The target is an acyltransferase from Alphaproteobacteria: MLATYGGAIRIEDHVSVNPYSVLYGHGGLDVGEGTRIAAHVVVVPANHGIEPDAPIRVQPMITRGIRIGADVWIGAGVRILDGAEIVPGCVLAAGAVVLPSLRTEPMGIYGGVPARRIGSRIKPEEAP

The starting binder is a nanobody of 118 residues: EVQLQESGGGLVQAGGSLRLSCAASGSIDSKYAMGWYRQAPGKQREVVAVIWSRGETYYVDSVKGRFTISRDNAKNTVYLQMNSLKPEDTAVYYCNVIKMGPPLKVEWGKGTLVTVSS

Predicted structure:
Amino acid sequence: MLATYGGAIRIEDHVSVNPYSVLYGHGGLDVGEGTRIAAHVVVVPANHGIEPDAPIRVQPMITRGIRIGADVWIGAGVRILDGAEIVPGCVLAAGAVVLPSLRTEPMGIYGGVPARRIGSRIKPEEAP
Amino acid sequence: EVQLQESGGGLVQAGGSLRLSCAASGSIDSKYAMGWYRQAPGKQREVVAVIWSRGETYYVDSVKGRFTISRDNAKNTVYLQMNSLKPEDTAVYYCNVIKMGPPLKVEWGKGTLVTVSS
């Protein structure tokens, strides 16, 4: 786990992080209680500037941060990019790429590249 | 085993306020989430606000800054303070409890109607 650029990593109780996962804290990273992070997950709370008038290596980092709520299941090989907010109870299906534009809802299931809603943990037959 | 009863709904003019309450009968572990969902005529039920046992909250964007969710664990009660109400807030409001253990279980209330007139 590596945090630079004024960021911090905060990990609540009962979080698991499986092998080969990389958690950066550049713009800040919060991981809520009980969240399960599978293998080969990459969480990057930073971007490089990509303005066309300068080489990327000299452009400043953009650091919005990433917030991951409680009771989230992050499948193997998931990539979570700067500015993403994953609200509590979500599932990120294996291999998903989570952009900051994704609007998550509690208990939602998201997958794909880029990730989009594919379901919910709340089953239709259990609703009124 | 848990029953939920909403109260506090009614008719209010735009710009007004209402406070919804939801009391649970039965035992609720303080580690469970409680929330408010709403369903407008002809629409799917949508999340409004959720509060987790340690106080973390979620609000749908359309209500941020106007609605406040809170809970009283001693009374097994969740509240929704609704300020600056708009006609598009008109819906049946449902309380729920989300039990996070295996398996995940959701218990729903019967709903309380909120009508916001222009």
């Amino acid at each position: 786990m590596l945090a630079t650029y004024g960021g911090a990593i905060r990990i609540e109780d009962h979080v698991s992080v499986n092998p080969y996962s990389v958690l950066y804290g550049h713009g800040g990273l919060d991981v809520g209680e009980g969240t399960r992070i599978a293998a080969h997950v990459v969480v990057v709370p930073a971007n490089h500037g990509i303005e066309p008038d300068a080489p990327i290596r000299v452009q400043p980092m953009i650091t919005r941060g990433i917030r991951i709520g409680a009771d989230v299941w992050i499948g193997a090989g998931v990539r979570i990019l700067d500015g993403a907010e994953i609200v509590p109870g979500c599932v990120l299906a294996a291999g998903a790429v989570v952009l900051p534009s994704l609007r998550t809802e509690p208990m939602g299931i998201y997958g794909g590249v880029p990730a989009r809603r594919i379901g919910s943990r709340i089953k239709p037959e259990e609703a009124p | 085993e848990v029953q939920l009863q909403e109260s506090g709904g009614g008719l209010v003019q735009a710009g007004g306020s209402l406070r919804l309450s939801c009391a649970a009968s039965g035992s609720i572990d303080s580690k469970y989430a409680m929330g408010w969902y709403r369903q407008a005529p002809g629409k799917q039920r949508e999340v409004v606000a959720v509060i987790w046992s340690r106080g973390e909250t979620y609000y749908v964007d359309s209500v941020k800054g106007r609605f406040t969710i809170s809970r009283d664990n001693a009374k097994n009660t969740v509240y929704l303070q609704m300020n600056s109400l708009k006609p598009e807030d008109t819906a049946v409001y449902y309380c729920n409890v989300i039990k996070m253990g295996p398996p995940l279980k959701v218990e729903w209330g019967k709903g309380t109607l909120v009508t916001v007139s222009s």

Numbering runs sequentially along each chain and follows no antibody scheme. The site lies mostly in loops, where the target's nonpolar V87, P88, P106, M107 and I122 sit among charged residues such as E33, R67, D71, R103 and R121. The binder's CDR2 covers the area around target P88 and P106, CDR3 reaches target M107 and I122, and framework residues add further contacts. All structures and outcomes here are computed predictions; none has been measured.

In the binder's CDR2, W52 rests on target P88 and P106, while E56 forms a salt bridge with target R67 and touches P88. What do W52F and E56W do together?

Result: The variant ranks higher than the start and becomes the current lead, carrying both substitutions forward. F52 keeps the proline contacts and adds target V87. W56 gives up the salt bridge but lies across target R67, G69, E85, I86, V87 and P88. Broader packing probably outweighs the lost charge pair, though neither substitution can be credited alone.

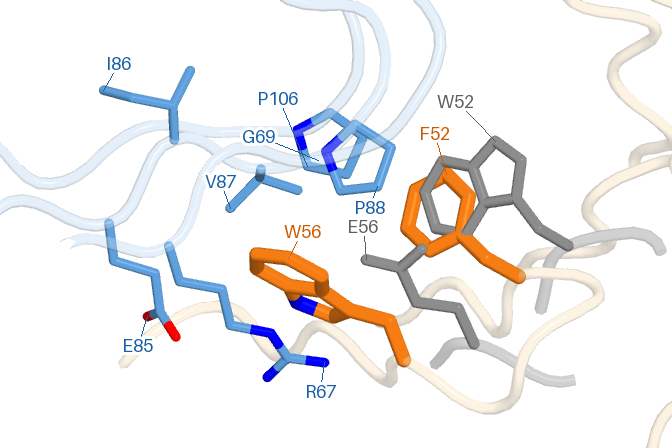
E56W and W52F are shown near target R67, V87, P88 and P106, with old side chains gray, new ones orange and target residues blue. Dashes in these pictures mark polar contacts in a single prediction; only those that persist from model to model count as bonds in the text.

Binder W56 now spans that patch, and M100 in CDR3 touches target D71 and M107. How does W56D with M100L compare?

Result: It ranks lower than the current lead. D56 has no stable contact, and L100 only grazes target D71 and R121. Elsewhere, binder Y32 gains target D71 and M107 and binder R54 meets target E33, but binder F52 loses target V87 and binder L104 loses target R121. The lost packing likely outweighs the gains.

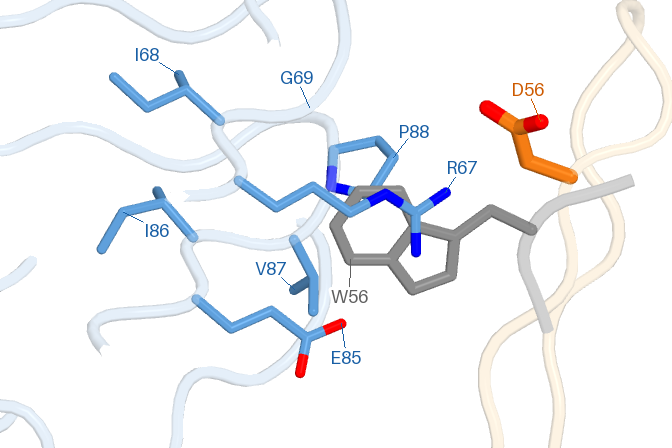
W56D is shown with target R67, G69 and E85 through P88.

Binder F52 sits against target V87, P88 and P106, sharing V87 and P88 with binder W56. What follows from F52T plus W56N?

Result: The pair is predicted to be strongly deleterious, and the binder can no longer be placed reliably. Small polar side chains probably cannot cover the surface that the rings do.

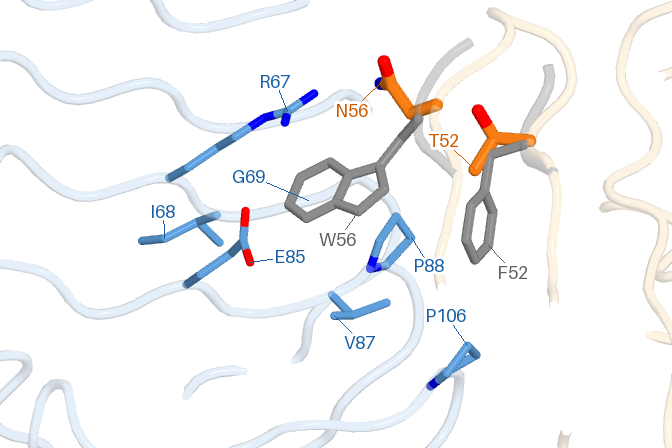
W56N and F52T are laid onto the earlier design's pose near target R67, V87, P88 and P106.

In CDR3, I98 brushes target M107 and I122, and L104 leans on target M107 and R121. How do I98R and L104I fare?

Result: This variant ranks far worse, with no dependable binding orientation. A positive charge near nonpolar target residues may be costly, as may the altered branching at binder position 104, but the effects cannot be separated.

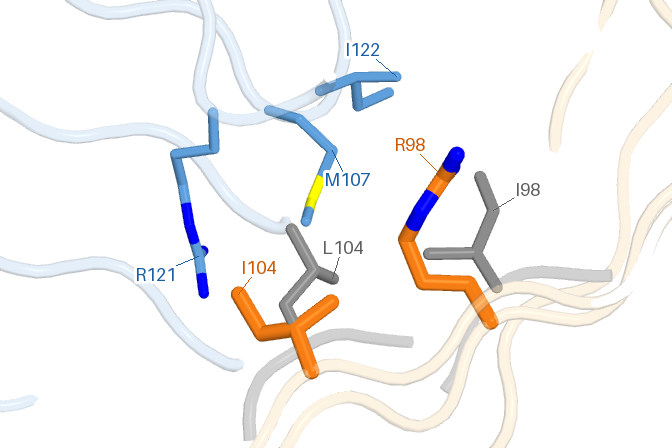
L104I and I98R appear beside target M107, R121 and I122.

Binder W56 covers the patch around target R67 and V87, and binder M100 meets target D71 and M107. What is the effect of W56S with M100A?

Result: The ranking falls far below the current lead, and the arrangement of the complex is uncertain. Both side chains shrink, which plausibly strips packing from CDR2 and CDR3 at once.

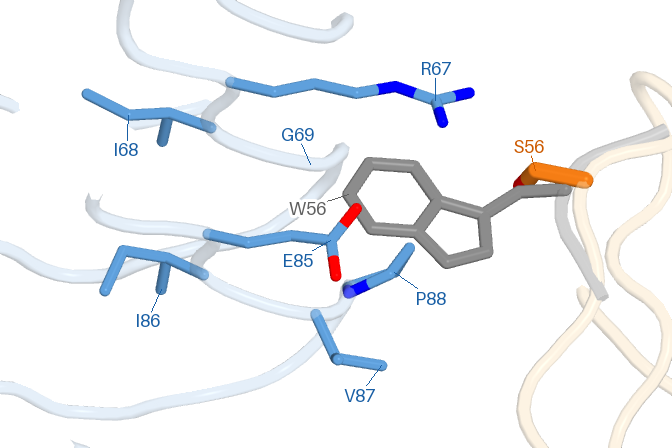
W56S is overlaid on the earlier design's pose with target R67 through G69 and E85 through P88.

In the current lead, R54 of CDR2 forms a salt bridge with target E12, and binder L104 contacts target M107 and R121. What happens with R54Y and L104W?

Result: The variant ranks much lower and finds no convincing placement. Tyrosine cannot keep the salt bridge and tryptophan may crowd the leucine's space, so either could be responsible.

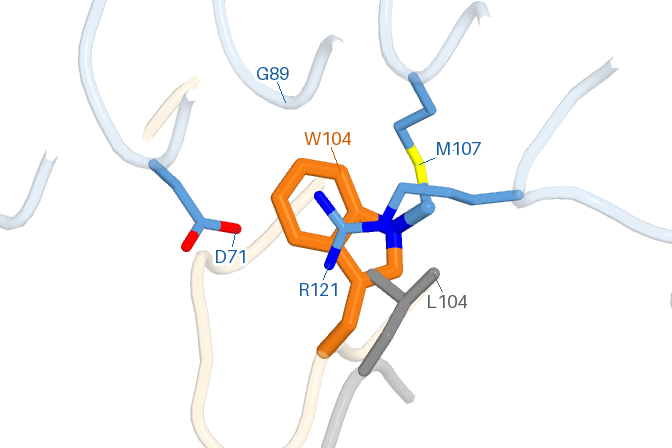
L104W is shown among target D71, G89, M107 and R121.

V106 in CDR3 rests against target I122. What does V106I do on its own?

Result: It is predicted to be strongly deleterious, leaving no reliable model of the complex. Isoleucine adds just one carbon, so the fit may be tight, but the contacts do not explain so large an effect.

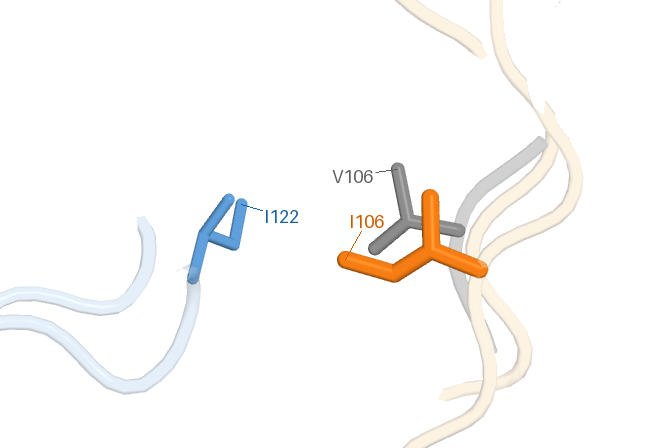
V106I appears next to target I122.

Y58 in CDR2 lies on target V87, E105 and P106, while binder I98 lightly contacts target M107 and I122. Where does Y58H with I98M rank?

Result: It ranks far worse, and its position on the target is unresolved. The smaller, more polar histidine may suit this surface poorly, although the flexible methionine could also contribute.

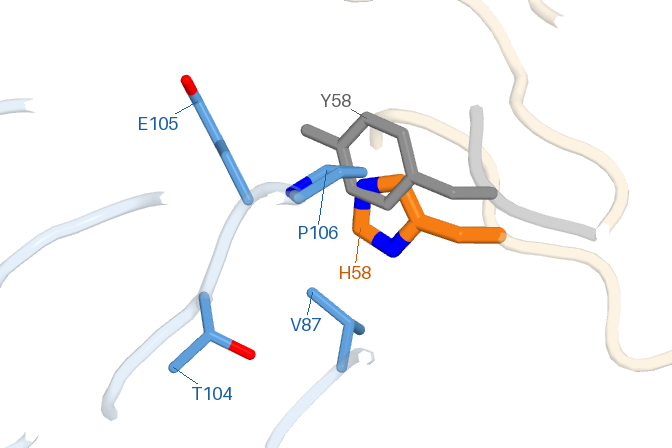
Y58H is shown with target V87, T104, E105 and P106.

The ring of binder F52 meets target V87, P88 and P106. How does F52L alone compare?

Result: Leucine ranks far lower, with no trustworthy docked arrangement. Nonpolar character alone seems insufficient here. Aromatic faces often stack well against proline, which may be why both phenylalanine and the original tryptophan are accommodated.

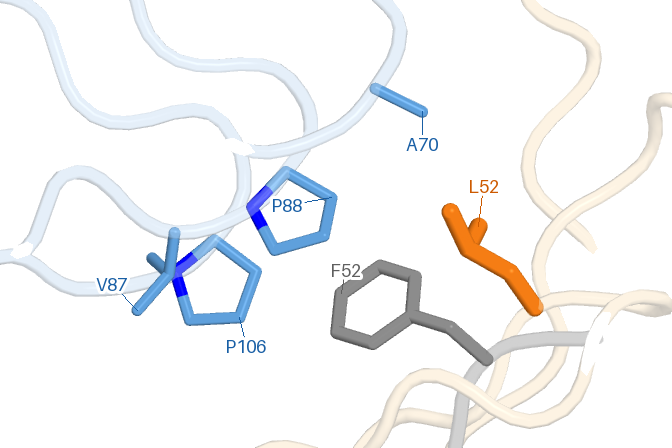
F52L is shown near target A70, V87, P88 and P106.

Binder R54 pairs with target E12, and binder Y58 touches target V87, E105 and P106. What comes of R54W plus Y58L?

Result: The combination is predicted to be highly deleterious, and no clear binding mode emerges. It removes a positive charge at one position and a flat ring at the other, and either loss could matter.

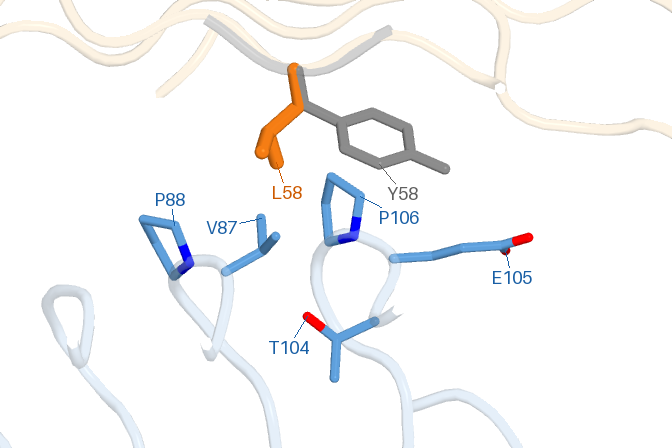
Y58L is laid onto the earlier design's pose beside target V87, P88, E105 and P106.

Binder F52 and Y58 both contact target V87 and P106. What if the variant carries F52D and Y58H?

Result: It ranks far below the current lead and cannot be positioned with confidence. Burying a charge and a polar ring against valine and proline would probably cost favorable interactions with water and return little.

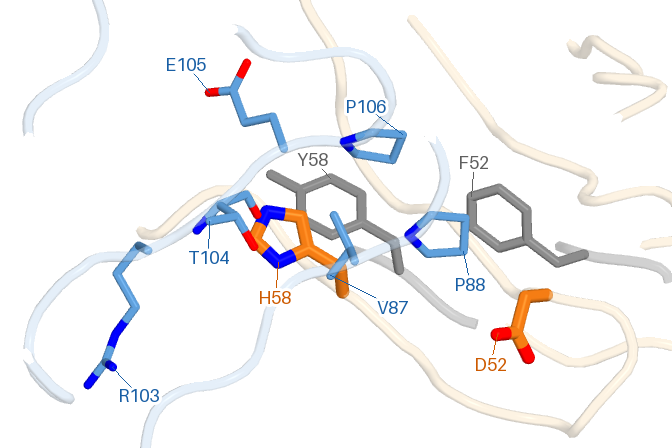
Y58H and F52D appear with target V87, P88 and R103 through P106.

Binder Y58 covers target V87, E105 and P106, and binder L104 lies against target M107 and R121. How do Y58A and L104P perform?

Result: Together they rank much worse, with no settled placement. Alanine removes the ring and proline may distort the CDR3 backbone, but their shares in the outcome are unknown.

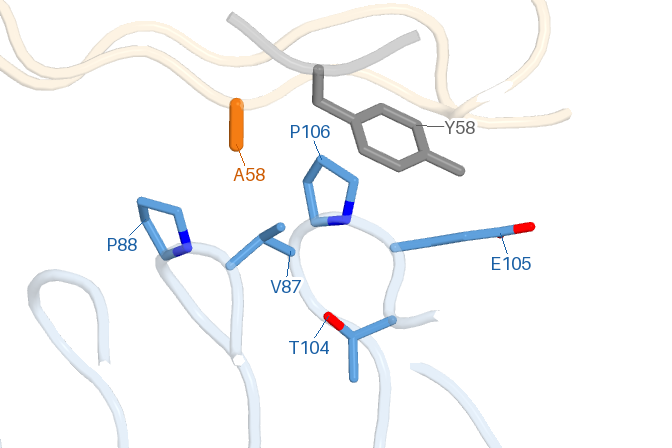
Y58A is shown near target V87, P88, E105 and P106.

Binder F52 touches target V87, P88 and P106, while binder M100 touches target D71 and M107. What does F52T do alongside M100L?

Result: The predicted effect is strongly deleterious, and the bound geometry is uncertain. The earlier variant with M100L keeps a defined placement, whereas neither variant with F52T does. That casts suspicion on losing the ring, without isolating it.

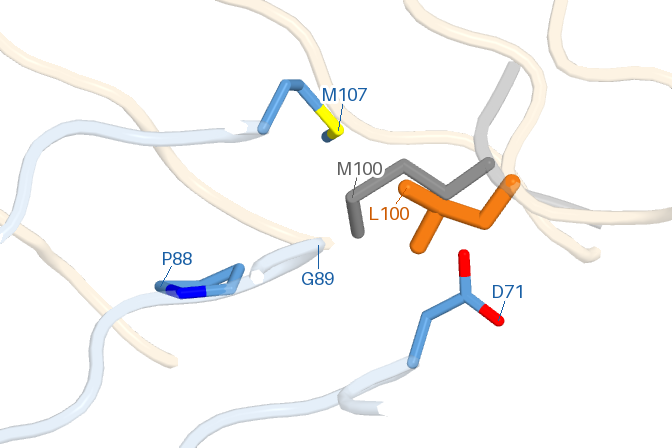
M100L is shown among target D71, P88, G89 and M107.

Binder W56 reaches across target R67, G69 and E85 through P88. How does W56Y compare?

Result: Tyrosine ranks lower. It retains only target V87 and P88, while binder F52 loses target V87 and the binder's framework R45 loses target E125. A single ring appears too small to span the patch that tryptophan covers.

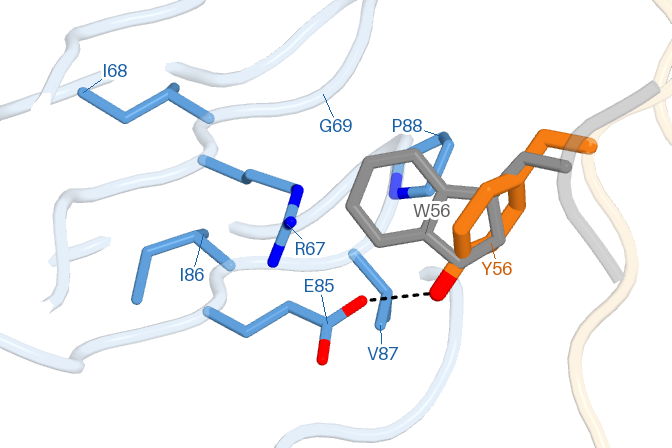
W56Y appears with target R67 through G69 and E85 through P88.

The current lead still has W56 on that same target patch. What is the outcome of W56A?

Result: This variant ranks far lower and has no reliable orientation. As the only substitution, it shows that the lead's predicted binding depends on the tryptophan side chain, probably through its broad packing. The contacts do not explain why the earlier variant with aspartate here suffers less.

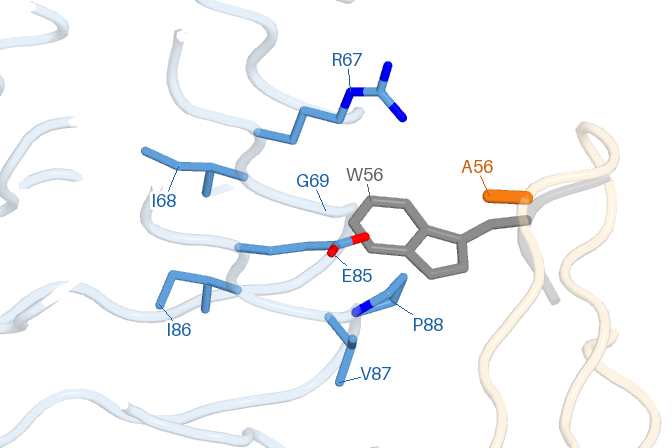
W56A is shown beside target R67 through G69 and E85 through P88.

Binder M100 lies against target D71 and M107. What does M100Y bring?

Result: It is predicted to be strongly deleterious, with no well-defined complex. A flexible methionine may settle into a space that a wide, rigid ring cannot enter.

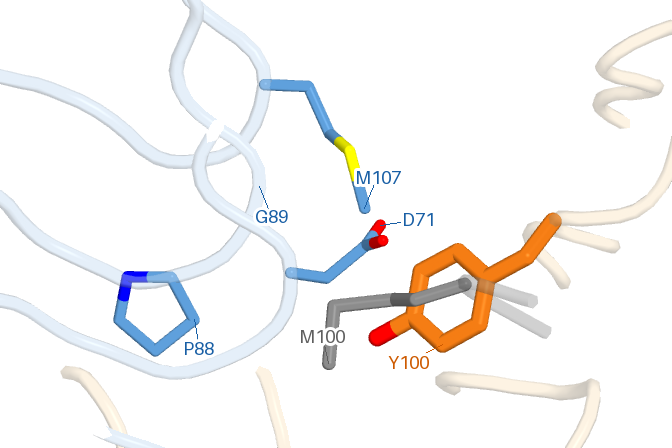
M100Y appears among target D71, P88, G89 and M107.

Binder Y58 rests on target V87, E105 and P106. Where does Y58F rank?

Result: It ranks higher and is carried forward in the current lead. F58 touches the same target residues, and the binder's framework K64 comes near the like-charged target R103, so the contacts offer no direct explanation. Perhaps dropping the hydroxyl makes the ring easier to bury, while keeping the nonpolar aromatic face that histidine, leucine and alanine lack.

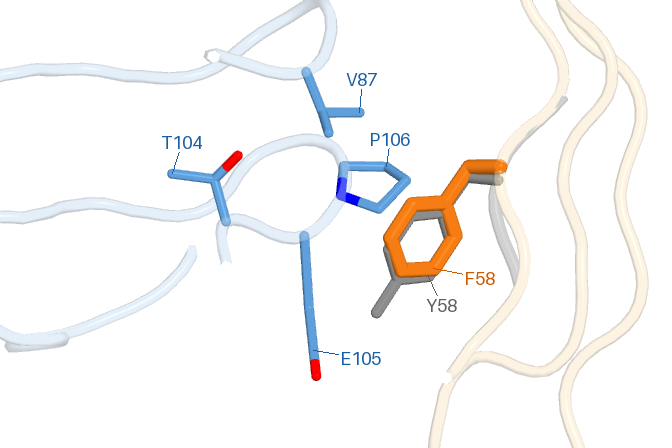
Y58F is shown with target V87, T104, E105 and P106.

In this lead, binder R54 forms its salt bridge with target E33, and binder P103 in CDR3 has no lasting target contact. What do R54K and P103N do?

Result: The pair is predicted to be beneficial, and the variant becomes the current lead. K54 bridges to both target E12 and E33, while N103 makes no lasting contact either. Binder I98 now packs against target M107, and binder G101 gains backbone hydrogen bonds to target D71 and R121. Lysine may fit well between the glutamates, and removing proline may let CDR3 settle closer, but neither effect is isolated.

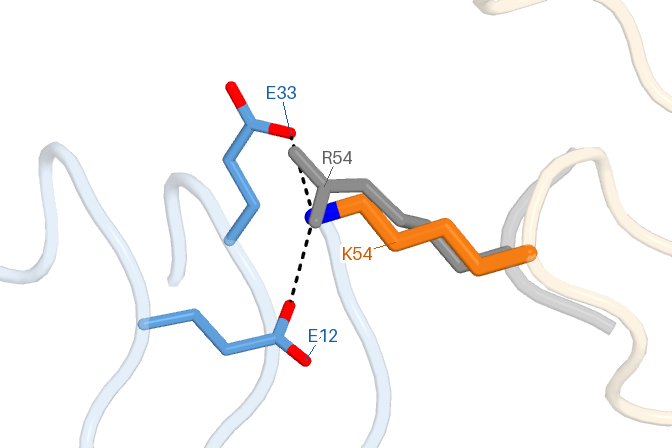
R54K is shown with target E12 and E33.

The best design overall carries W52F, R54K, E56W, Y58F and P103N: EVQLQESGGGLVQAGGSLRLSCAASGSIDSKYAMGWYRQAPGKQREVVAVIFSKGWTFYVDSVKGRFTISRDNAKNTVYLQMNSLKPEDTAVYYCNVIKMGPNLKVEWGKGTLVTVSS

It ranks far better than the start, and its interface is predicted with moderate confidence.

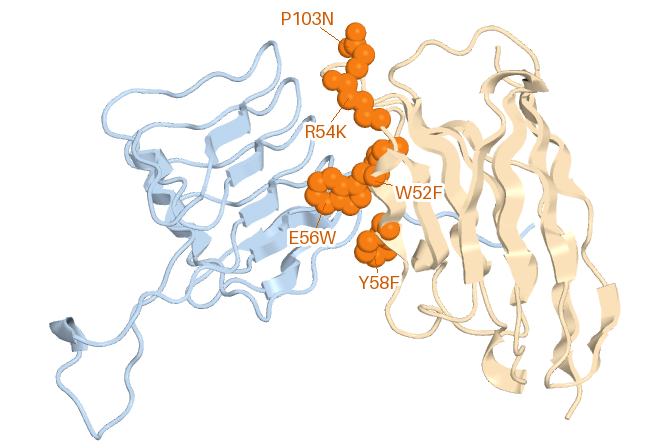
The whole final complex is shown with the target pale blue, the binder pale orange and the side chains that differ from the start as orange spheres.

Against this target, the predictions favor an aromatic CDR2 surface over the target's V87, P88 and P106. Phenylalanine suits binder positions 52 and 58, and tryptophan at 56 extends the packing to the strands bearing target R67 and E85. They also favor a positive side chain at binder position 54, facing target E12 and E33, although lysine there is tested only together with asparagine at binder position 103.

In CDR3, the favored side chains are the original nonpolar ones: I98 and M100 against target M107, L104 against target R121, and V106 against target I122. The backbone of binder G101 adds hydrogen bonds. Binder V47 and V50 on target P106, and the salt bridges from binder K31 and D61 to target E33 and R103 respectively, also belong to the modelled interface but remain untested.

The predictions disfavor shrinking binder W56, trading the ring at 52 for leucine, and adding bulk at 100 or 106. With less certainty, because those substitutions come in pairs, they also disfavor small or polar residues at 52 and 58, an uncharged aromatic at 54, and the replacements tried at 98 and 104.